# Editing a nanobody against a DUF2528 protein

The target is a DUF2528 domain-containing protein from Oceanospirillaceae.

Target sequence: MTDRFPDLELYILNADPEAVLSWLQQDIGALEAIKTTEHLIQWHCQNSDGESMDIHLTFKAEKNFASLWFKQNKTPWDNDLSAGRRAFEVMGQEIRCSDSGWKEDSASDEGGWIKLNHNGEKPFSW

Starting nanobody, numbered sequentially rather than by an antibody scheme: EVQLVESGGGLVQPGGSLTLSCAASGFTFSSNAMAWYRQAPGKKRELVAGISFHGRTIYMDSVKGRFTISRDNAKNSVYLQMNSLRAEDTAVYYCATGKSSIIGNYYNPNNLDLWGQGTLVTVSS

Structure prediction before any mutation:
Amino acid sequence: MTDRFPDLELYILNADPEAVLSWLQQDIGALEAIKTTEHLIQWHCQNSDGESMDIHLTFKAEKNFASLWFKQNKTPWDNDLSAGRRAFEVMGQEIRCSDSGWKEDSASDEGGWIKLNHNGEKPFSW
Amino acid sequence: EVQLVESGGGLVQPGGSLTLSCAASGFTFSSNAMAWYRQAPGKKRELVAGISFHGRTIYMDSVKGRFTISRDNAKNSVYLQMNSLRAEDTAVYYCATGKSSIIGNYYNPNNLDLWGQGTLVTVSS
């Protein structure tokens, strides 16, 4: 049984905001831009069940990766990896995401990240 | 000078509450993820909670629902509100950061290169 994450976040290499918008409108619904700056786009949307969600795209959040944050998970995806697979399928840019969310684990060297690119899905450390 | 200074620790009875504060100076606070770690006597230092540059949070399972991390970028500060305290929460609490904006990178303490001196929390009847 896969638990549904309460929010989702993806990191997208050199994100194209028009490609992200097109993808999310295809898979979720109409997005209304609430705020747009050089470094941030905030969208509001409703899914097909009428549930509201805020989505933030922050450019260069870490190196050349933009953060795409679904602040309430009203998406079709249960977890970051599922959303990341779809994002990579649609846009083709490298995607990085958490492999399972944060776990209570005191091990000092665990990464917990998956990258998706043309070489497949691989664990990595930033 | 670059530093993190914790405050707010003390002695509290089980079921009580404390708010820890961490004041940052000398770096661009708004770009960094921030973390609270704790170390109990005879135990390894462990991640308690973390907050990303944009406010996404993580918590260890034993503190979920009892502790809340928050940040105030205008005051260059991060906070840990601790409620329903238990004896096992007794520890020195540390504020820490590194060069990453991504909170998931801070569950590895080797990625944290700036640590405060710590503030003691004692939960005892």
């Amino acid at each position: 049984m896969t638990d549904r994450f309460p929010d989702l976040e993806l990191y997208i290499l050199n994100a194209d905001p028009e490609a992200v918008l097109s993808w999310l409108q295809q898979d979720i619904g109409a997005l209304e831009a609430i705020k747009t700056t050089e470094h941030l786009i905030q969208w509001h949307c409703q899914n097909s069940d009428g549930e509201s969600m805020d989505i933030h795209l922050t450019f260069k959040a870490e190196k050349n990766f933009a953060s795409l944050w679904f602040k309430q998970n009203k998406t079709p995806w249960d977890n970051d990896l599922s959303a990341g697979r779809r994002a990579f399928e649609v846009m083709g840019q490298e995607i990085r995401c958490s492999d399972s969310g944060w776990k209570e684990d005191s091990a000092s060297d665990e990464g917990g990240w998956i990258k998706l690119n043309h070489n497949g899905e691989k664990p990595f450390s930033w | 000078e670059v530093q993190l200074v914790e405050s707010g620790g003390g002695l509290v009875q089980p079921g009580g509450s404390l708010t820890l504060s961490c004041a940052a100076s000398g770096f661009t606070f708004s770009s960094n993820a921030m973390a609270w770690y704790r170390q109990a006597p005879g135990k390894k230092r462990e991640l308690v909670a973390g907050i990303s540059f944009h406010g996404r949070t993580i918590y260890m399972d034993s503190v979920k629902g009892r502790f809340t991390i928050s940040r105030d970028n205008a005051k260059n500060s991060v906070y840990l509100q601790m409620n329903s305290l238990r004896a096992e929460d007794t520890a020195v609490y540390y504020c820490a950061t590194g060069k990453s904006s991504i909170i998931g990178n801070y569950y590895n303490p080797n990625n944290l290169d700036l640590w405060g001196q710590g503030t003691l929390v004692t939960v005892s009847s």

All structures and binding effects here are computed predictions, not measurements.

## R56M, S100Y and P109K

Q: Is combining R56M, S100Y and P109K harmful or helpful?

A: Very harmful, the prediction suggests. In the binder's CDR2 loop, R56 forms salt bridges with target D7 and E9, which neutral methionine cannot replace. In CDR3, S100 only grazes target E62, and P109 has no stable contact. The variant cannot be placed reliably, so the lost salt bridges are only a plausible cause. The starting design remains the baseline.

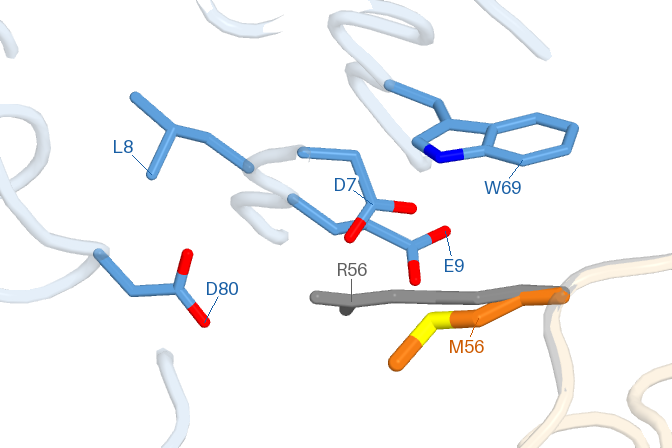
R56M overlaid on the earlier pose, with the old side chain gray, the new one orange, and target residues including D7, E9 and W69 blue. Here and below, any dashes link polar atoms that lie close in one sampled model; the text follows the consensus of the predictions, so the two can differ.

## H54I and S101P

Q: What's the likely effect of H54I with S101P?

A: Likely a large loss in predicted binding. Binder H54 hydrogen-bonds to target E9 and S67, while binder S101 bonds to target E62 and the A61 backbone. Isoleucine has no polar side chain, and proline lacks both a hydroxyl and a backbone NH. Either edit could explain why no convincing complex emerges, and neither is kept.

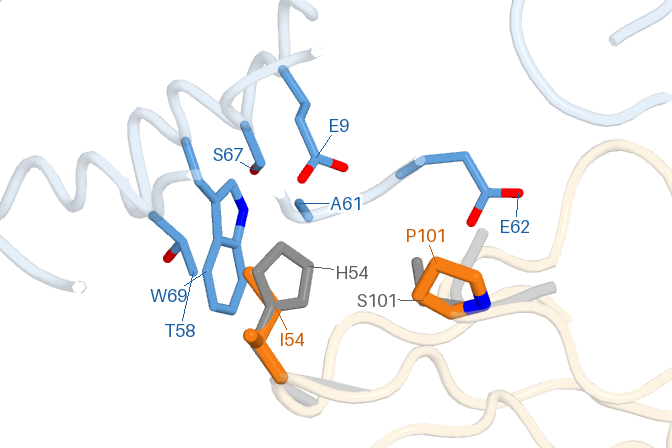
H54I and S101P overlaid on the earlier pose, near target E9, A61, E62 and S67.

## H54N, G104Y and Y107R

Q: What would you expect from H54N, G104Y and Y107R?

A: Expect stronger binding, probably. Binder G104 hardly reaches the target, but tyrosine rests against target S98, G101, W102 and W113 and hydrogen-bonds to the W102 backbone. Binder N54 retains the bond to target E9, and R107 still contacts target W102. A ring nestled against tryptophans plausibly helps, though this variant cannot separate the edits. All three enter the baseline.

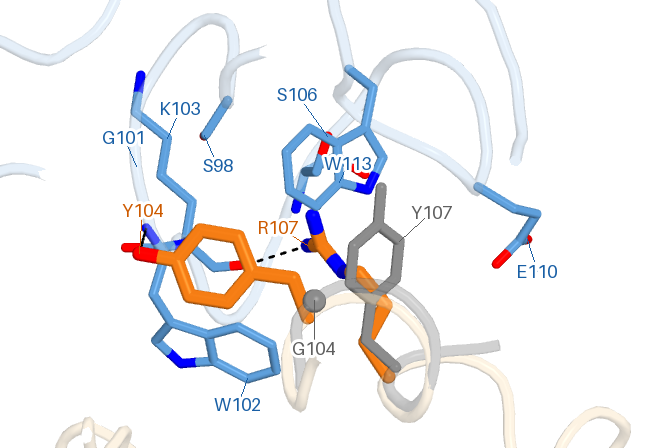
Y107R and G104Y beside target S98, G101, W102 and W113.

## Y59L, I102F and Y104H

Q: Do Y59L, I102F and Y104H harm or help?

A: They apparently do great harm to predicted binding and are dropped. Binder I102 sits among target Y11, E62, W113 and W126, where phenylalanine may be too bulky. Histidine shrinks the binder's ring at 104, while Y59 bonds to target W102 through its backbone, which leucine shares. Without a trustworthy structure, the cause stays open.

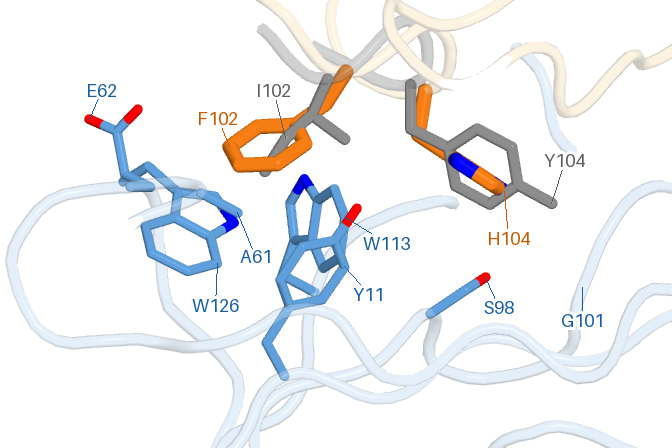
I102F and Y104H near target Y11, E62, W113 and W126.

## I58L

Q: What is I58L likely to do?

A: It likely improves binding, as modelled. This CDR2 side chain trades packing against target W102 for light contact with target K103 and E104. Binder L47 also leaves target W102, and binder Y104 moves its hydrogen bond from the target's W102 backbone to that of G101. These shifts do not clearly explain the gain, but L58 joins the baseline.

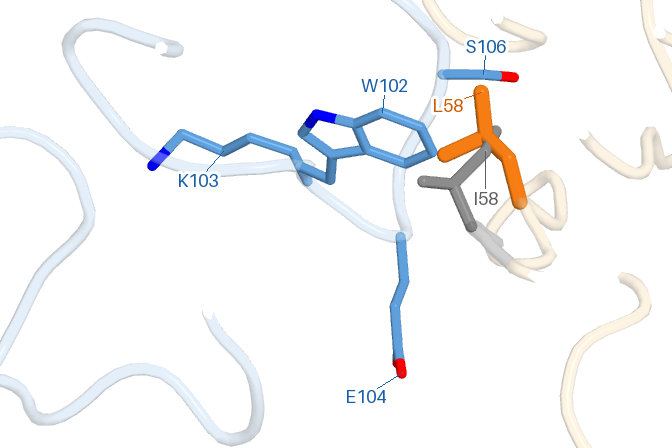
I58L beside target W102, K103 and E104.

## N54H and Y106F

Q: What should you expect if N54H and Y106F are applied?

A: Expect much weaker binding. Histidine stays against target W69 but loses asparagine's hydrogen bond to target E9. Binder position 106 makes no lasting contact either way. Elsewhere, binder R56 gains a salt bridge to target D80, while F53 and R107 lose contacts with target S67 and G111, respectively. The baseline stands.

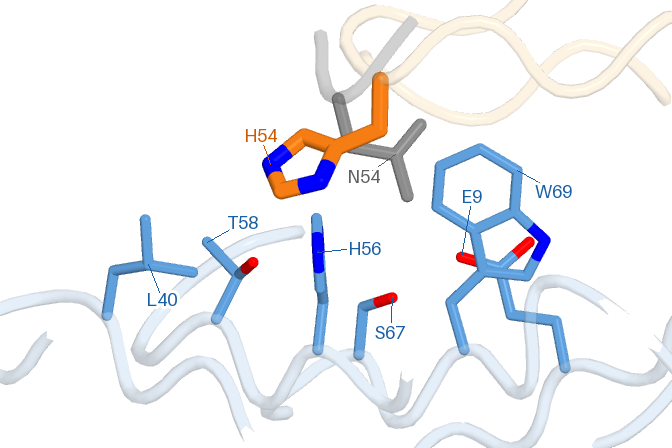
N54H among target E9, T58, S67 and W69.

## I103V

Q: Is I103V harmful or helpful?

A: Neither, apparently: predicted binding is about the same. Both side chains lie against target W102, suggesting that isoleucine's extra carbon adds little at this CDR3 position. The baseline keeps I103.

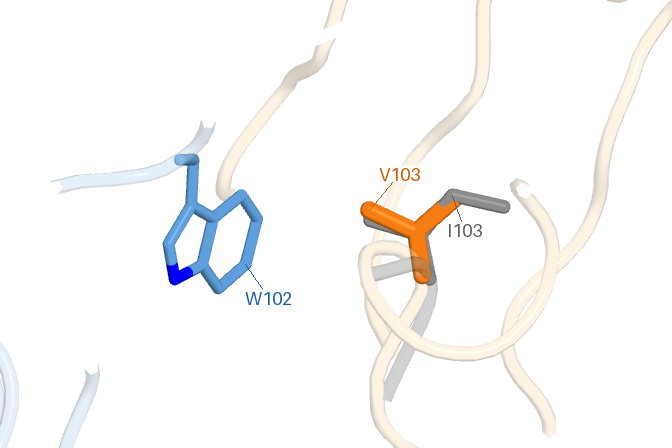
I103V next to target W102.

## Y59K and N111K

Q: What's the likely effect of Y59K with N111K?

A: Likely a gain in predicted binding. Binder position 59 brushes target E104 before and after, and K111 newly grazes target W126. Binder N108 also gains packing against target E110. Added positive charge may suit this acidic surface, although neither lysine forms a salt bridge. Both edits are carried forward.

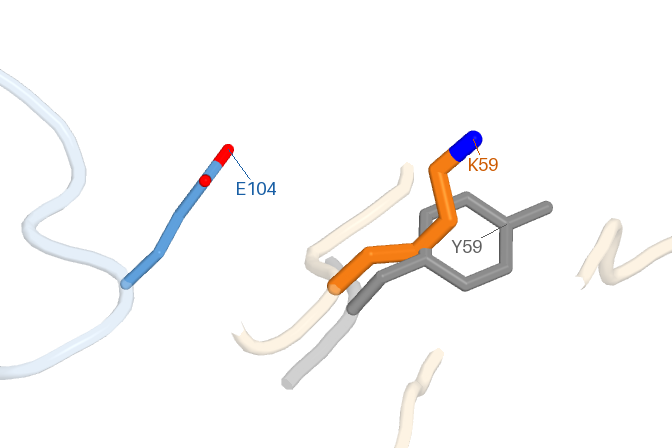
Y59K near target E104.

## S100K, I102Y and N105S

Q: What would you expect from S100K, I102Y and N105S?

A: Expect far weaker binding. In the baseline, binder S100 hydrogen-bonds to target E62, and N105 bonds to target W113 while leaning on W126. Longer lysine and shorter serine may miss those bonds, and tyrosine may crowd the space that binder I102 fills. No dependable pose is available to check this, and the edits are dropped.

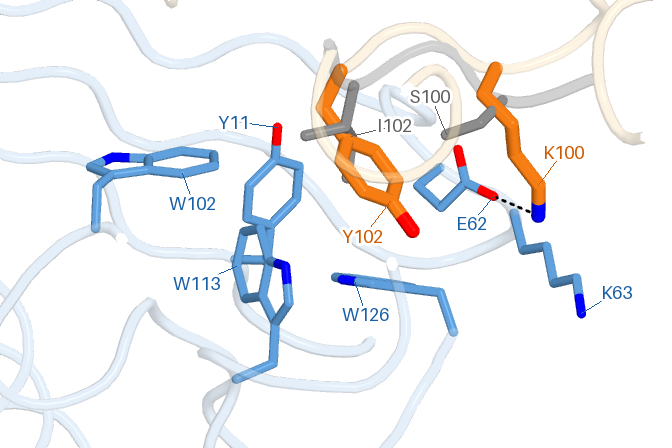
I102Y and S100K near target Y11, E62, W113 and W126.

## N54H

Q: Is N54H on its own harmful or helpful?

A: Very harmful, according to the prediction. Histidine keeps both the hydrogen bond to target E9 and the packing against W69, though binder N108 loses its packing against target E110. The local contacts do not explain so large a drop, but this isolated edit shows that asparagine is favored here. N54 stays.

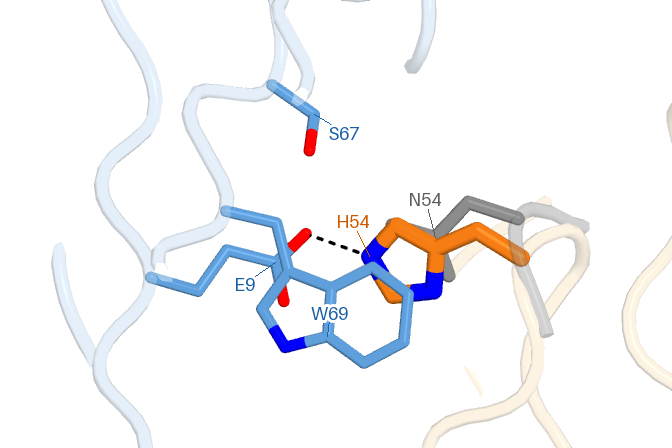
N54H beside target E9, S67 and W69.

## F53Y, I103V and N105W

Q: What are F53Y, I103V and N105W likely to do?

A: They likely cause a steep fall in modelled binding, so the baseline holds. Binder F53 lies against target T58, A61 and S67, where an added hydroxyl may not fit. Bulky tryptophan could disrupt the bond from binder N105 to target W113. I103V alone is roughly neutral, which points toward the other edits, but the variant's placement is uncertain.

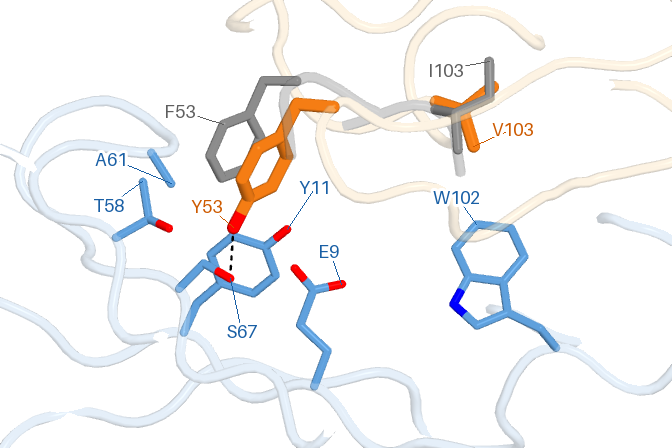
F53Y and I103V near target T58, A61, S67 and W102.

## R56I, I102Y and Y104E

Q: What should you expect with R56I, I102Y and Y104E?

A: Expect binding to weaken greatly. These edits remove the arginine that pairs with target D7 and E9, enlarge binder I102, and swap the ring against target W102 and W113 for a negative charge near an acidic loop. Any of these could hurt, and no credible complex distinguishes them. None is kept.

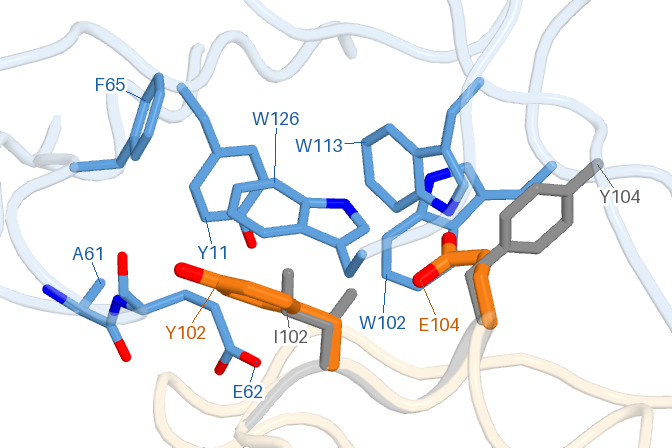
Y104E and I102Y overlaid on the earlier pose, near target Y11, W102, W113 and W126.

## S101Y and I102Y

Q: Is pairing S101Y with I102Y harmful or helpful?

A: Apparently very harmful to computed binding. Large rings replace both the serine that bonds to target A61 and E62 and the isoleucine tucked among the target's aromatics. Crowding is a reasonable guess, though the variant has no well-defined pose. The baseline is unchanged.

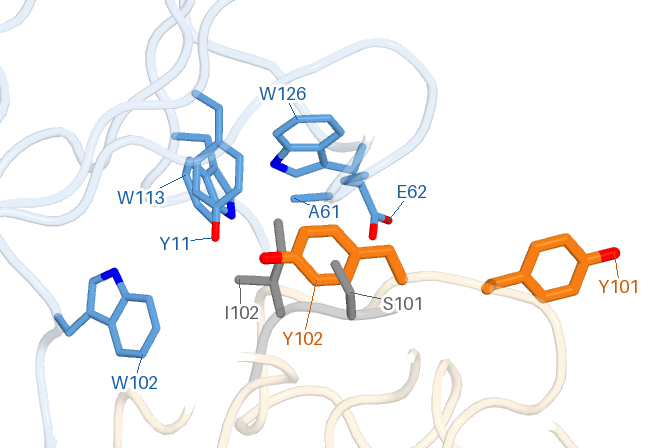
I102Y and S101Y overlaid on the earlier pose, near target Y11, A61, E62 and W113.

## S52L, S101N and P109N

Q: What's the likely effect of S52L, S101N and P109N?

A: Likely a large predicted loss. Binder position 52 goes from grazing target W102 to grazing E9 and Y11. N101 keeps the backbone-mediated bonds but lacks serine's side-chain bond to target E62, and binder 109 still has no stable contact.

The whole binder shifts. Its L47 and R56 gain contacts with target W102 and D7, but Y104 loses its packing against target W113 and N105 its bond to the same residue. That looser CDR3 grip may explain the loss, and the edits are discarded.

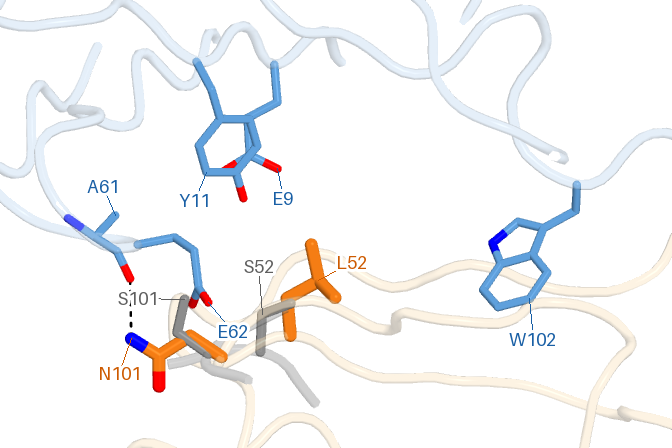
S101N and S52L near target E9, Y11, A61 and E62.

## S101T, Y104M and R107Y

Q: What would you expect from S101T, Y104M and R107Y?

A: Expect much weaker binding. Threonine preserves serine's hydrogen bonds. Methionine still touches target W102 and W113 but lacks tyrosine's bonds to the target backbone at G101 and K103. Binder Y107 likewise loses arginine's bond to the backbone of target G111. Those missing bonds are plausible causes, and the baseline stays.

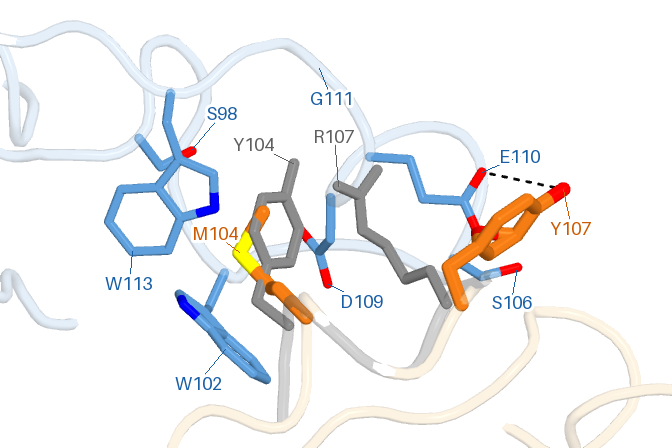
Y104M and R107Y near target W102, E110, G111 and W113.

## The final design

The best design carries H54N, I58L, Y59K, G104Y, Y107R and N111K. It is predicted to bind far better than the starting nanobody, with moderate confidence in the modelled interface.

Final sequence: EVQLVESGGGLVQPGGSLTLSCAASGFTFSSNAMAWYRQAPGKKRELVAGISFNGRTLKMDSVKGRFTISRDNAKNSVYLQMNSLRAEDTAVYYCATGKSSIIYNYRNPNKLDLWGQGTLVTVSS

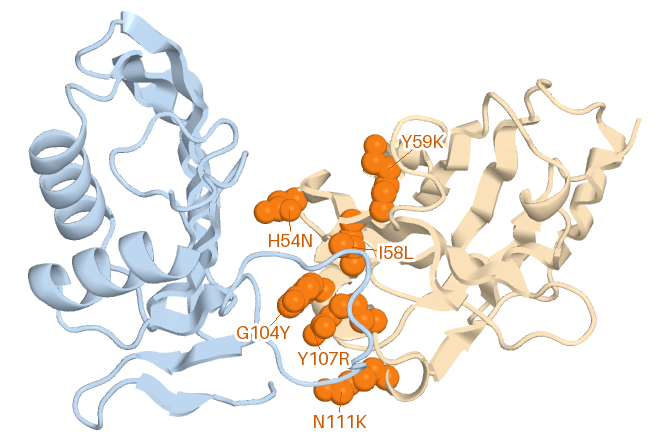
The final complex, with the target pale blue, the binder pale orange, and side chains that differ from the start as orange spheres.

## What this target wants from a binder

The predictions favor a CDR3 that fits the target's aromatic patch of Y11, W102, W113 and W126. Binder I102 supplies a compact hydrophobic side chain, while Y104 combines ring packing with hydrogen bonds to the target backbone. Binder 103 accepts isoleucine or valine. Around them, small polar S100, S101 and N105 bond to target A61, E62 and W113.

In CDR2, the favored design has F53 against target T58, A61 and S67, and positively charged R56 paired with target D7 and E9. Asparagine is clearly preferred to histidine at binder 54, and leucine to isoleucine at 58. Lysines at binder 59 and 111 help as a pair.

The predictions argue against aromatic rings at binder 102, removing the charge at 56, and replacing S101 or Y104. Those edits appear only in combinations, so each warning is less certain than the one against N54H.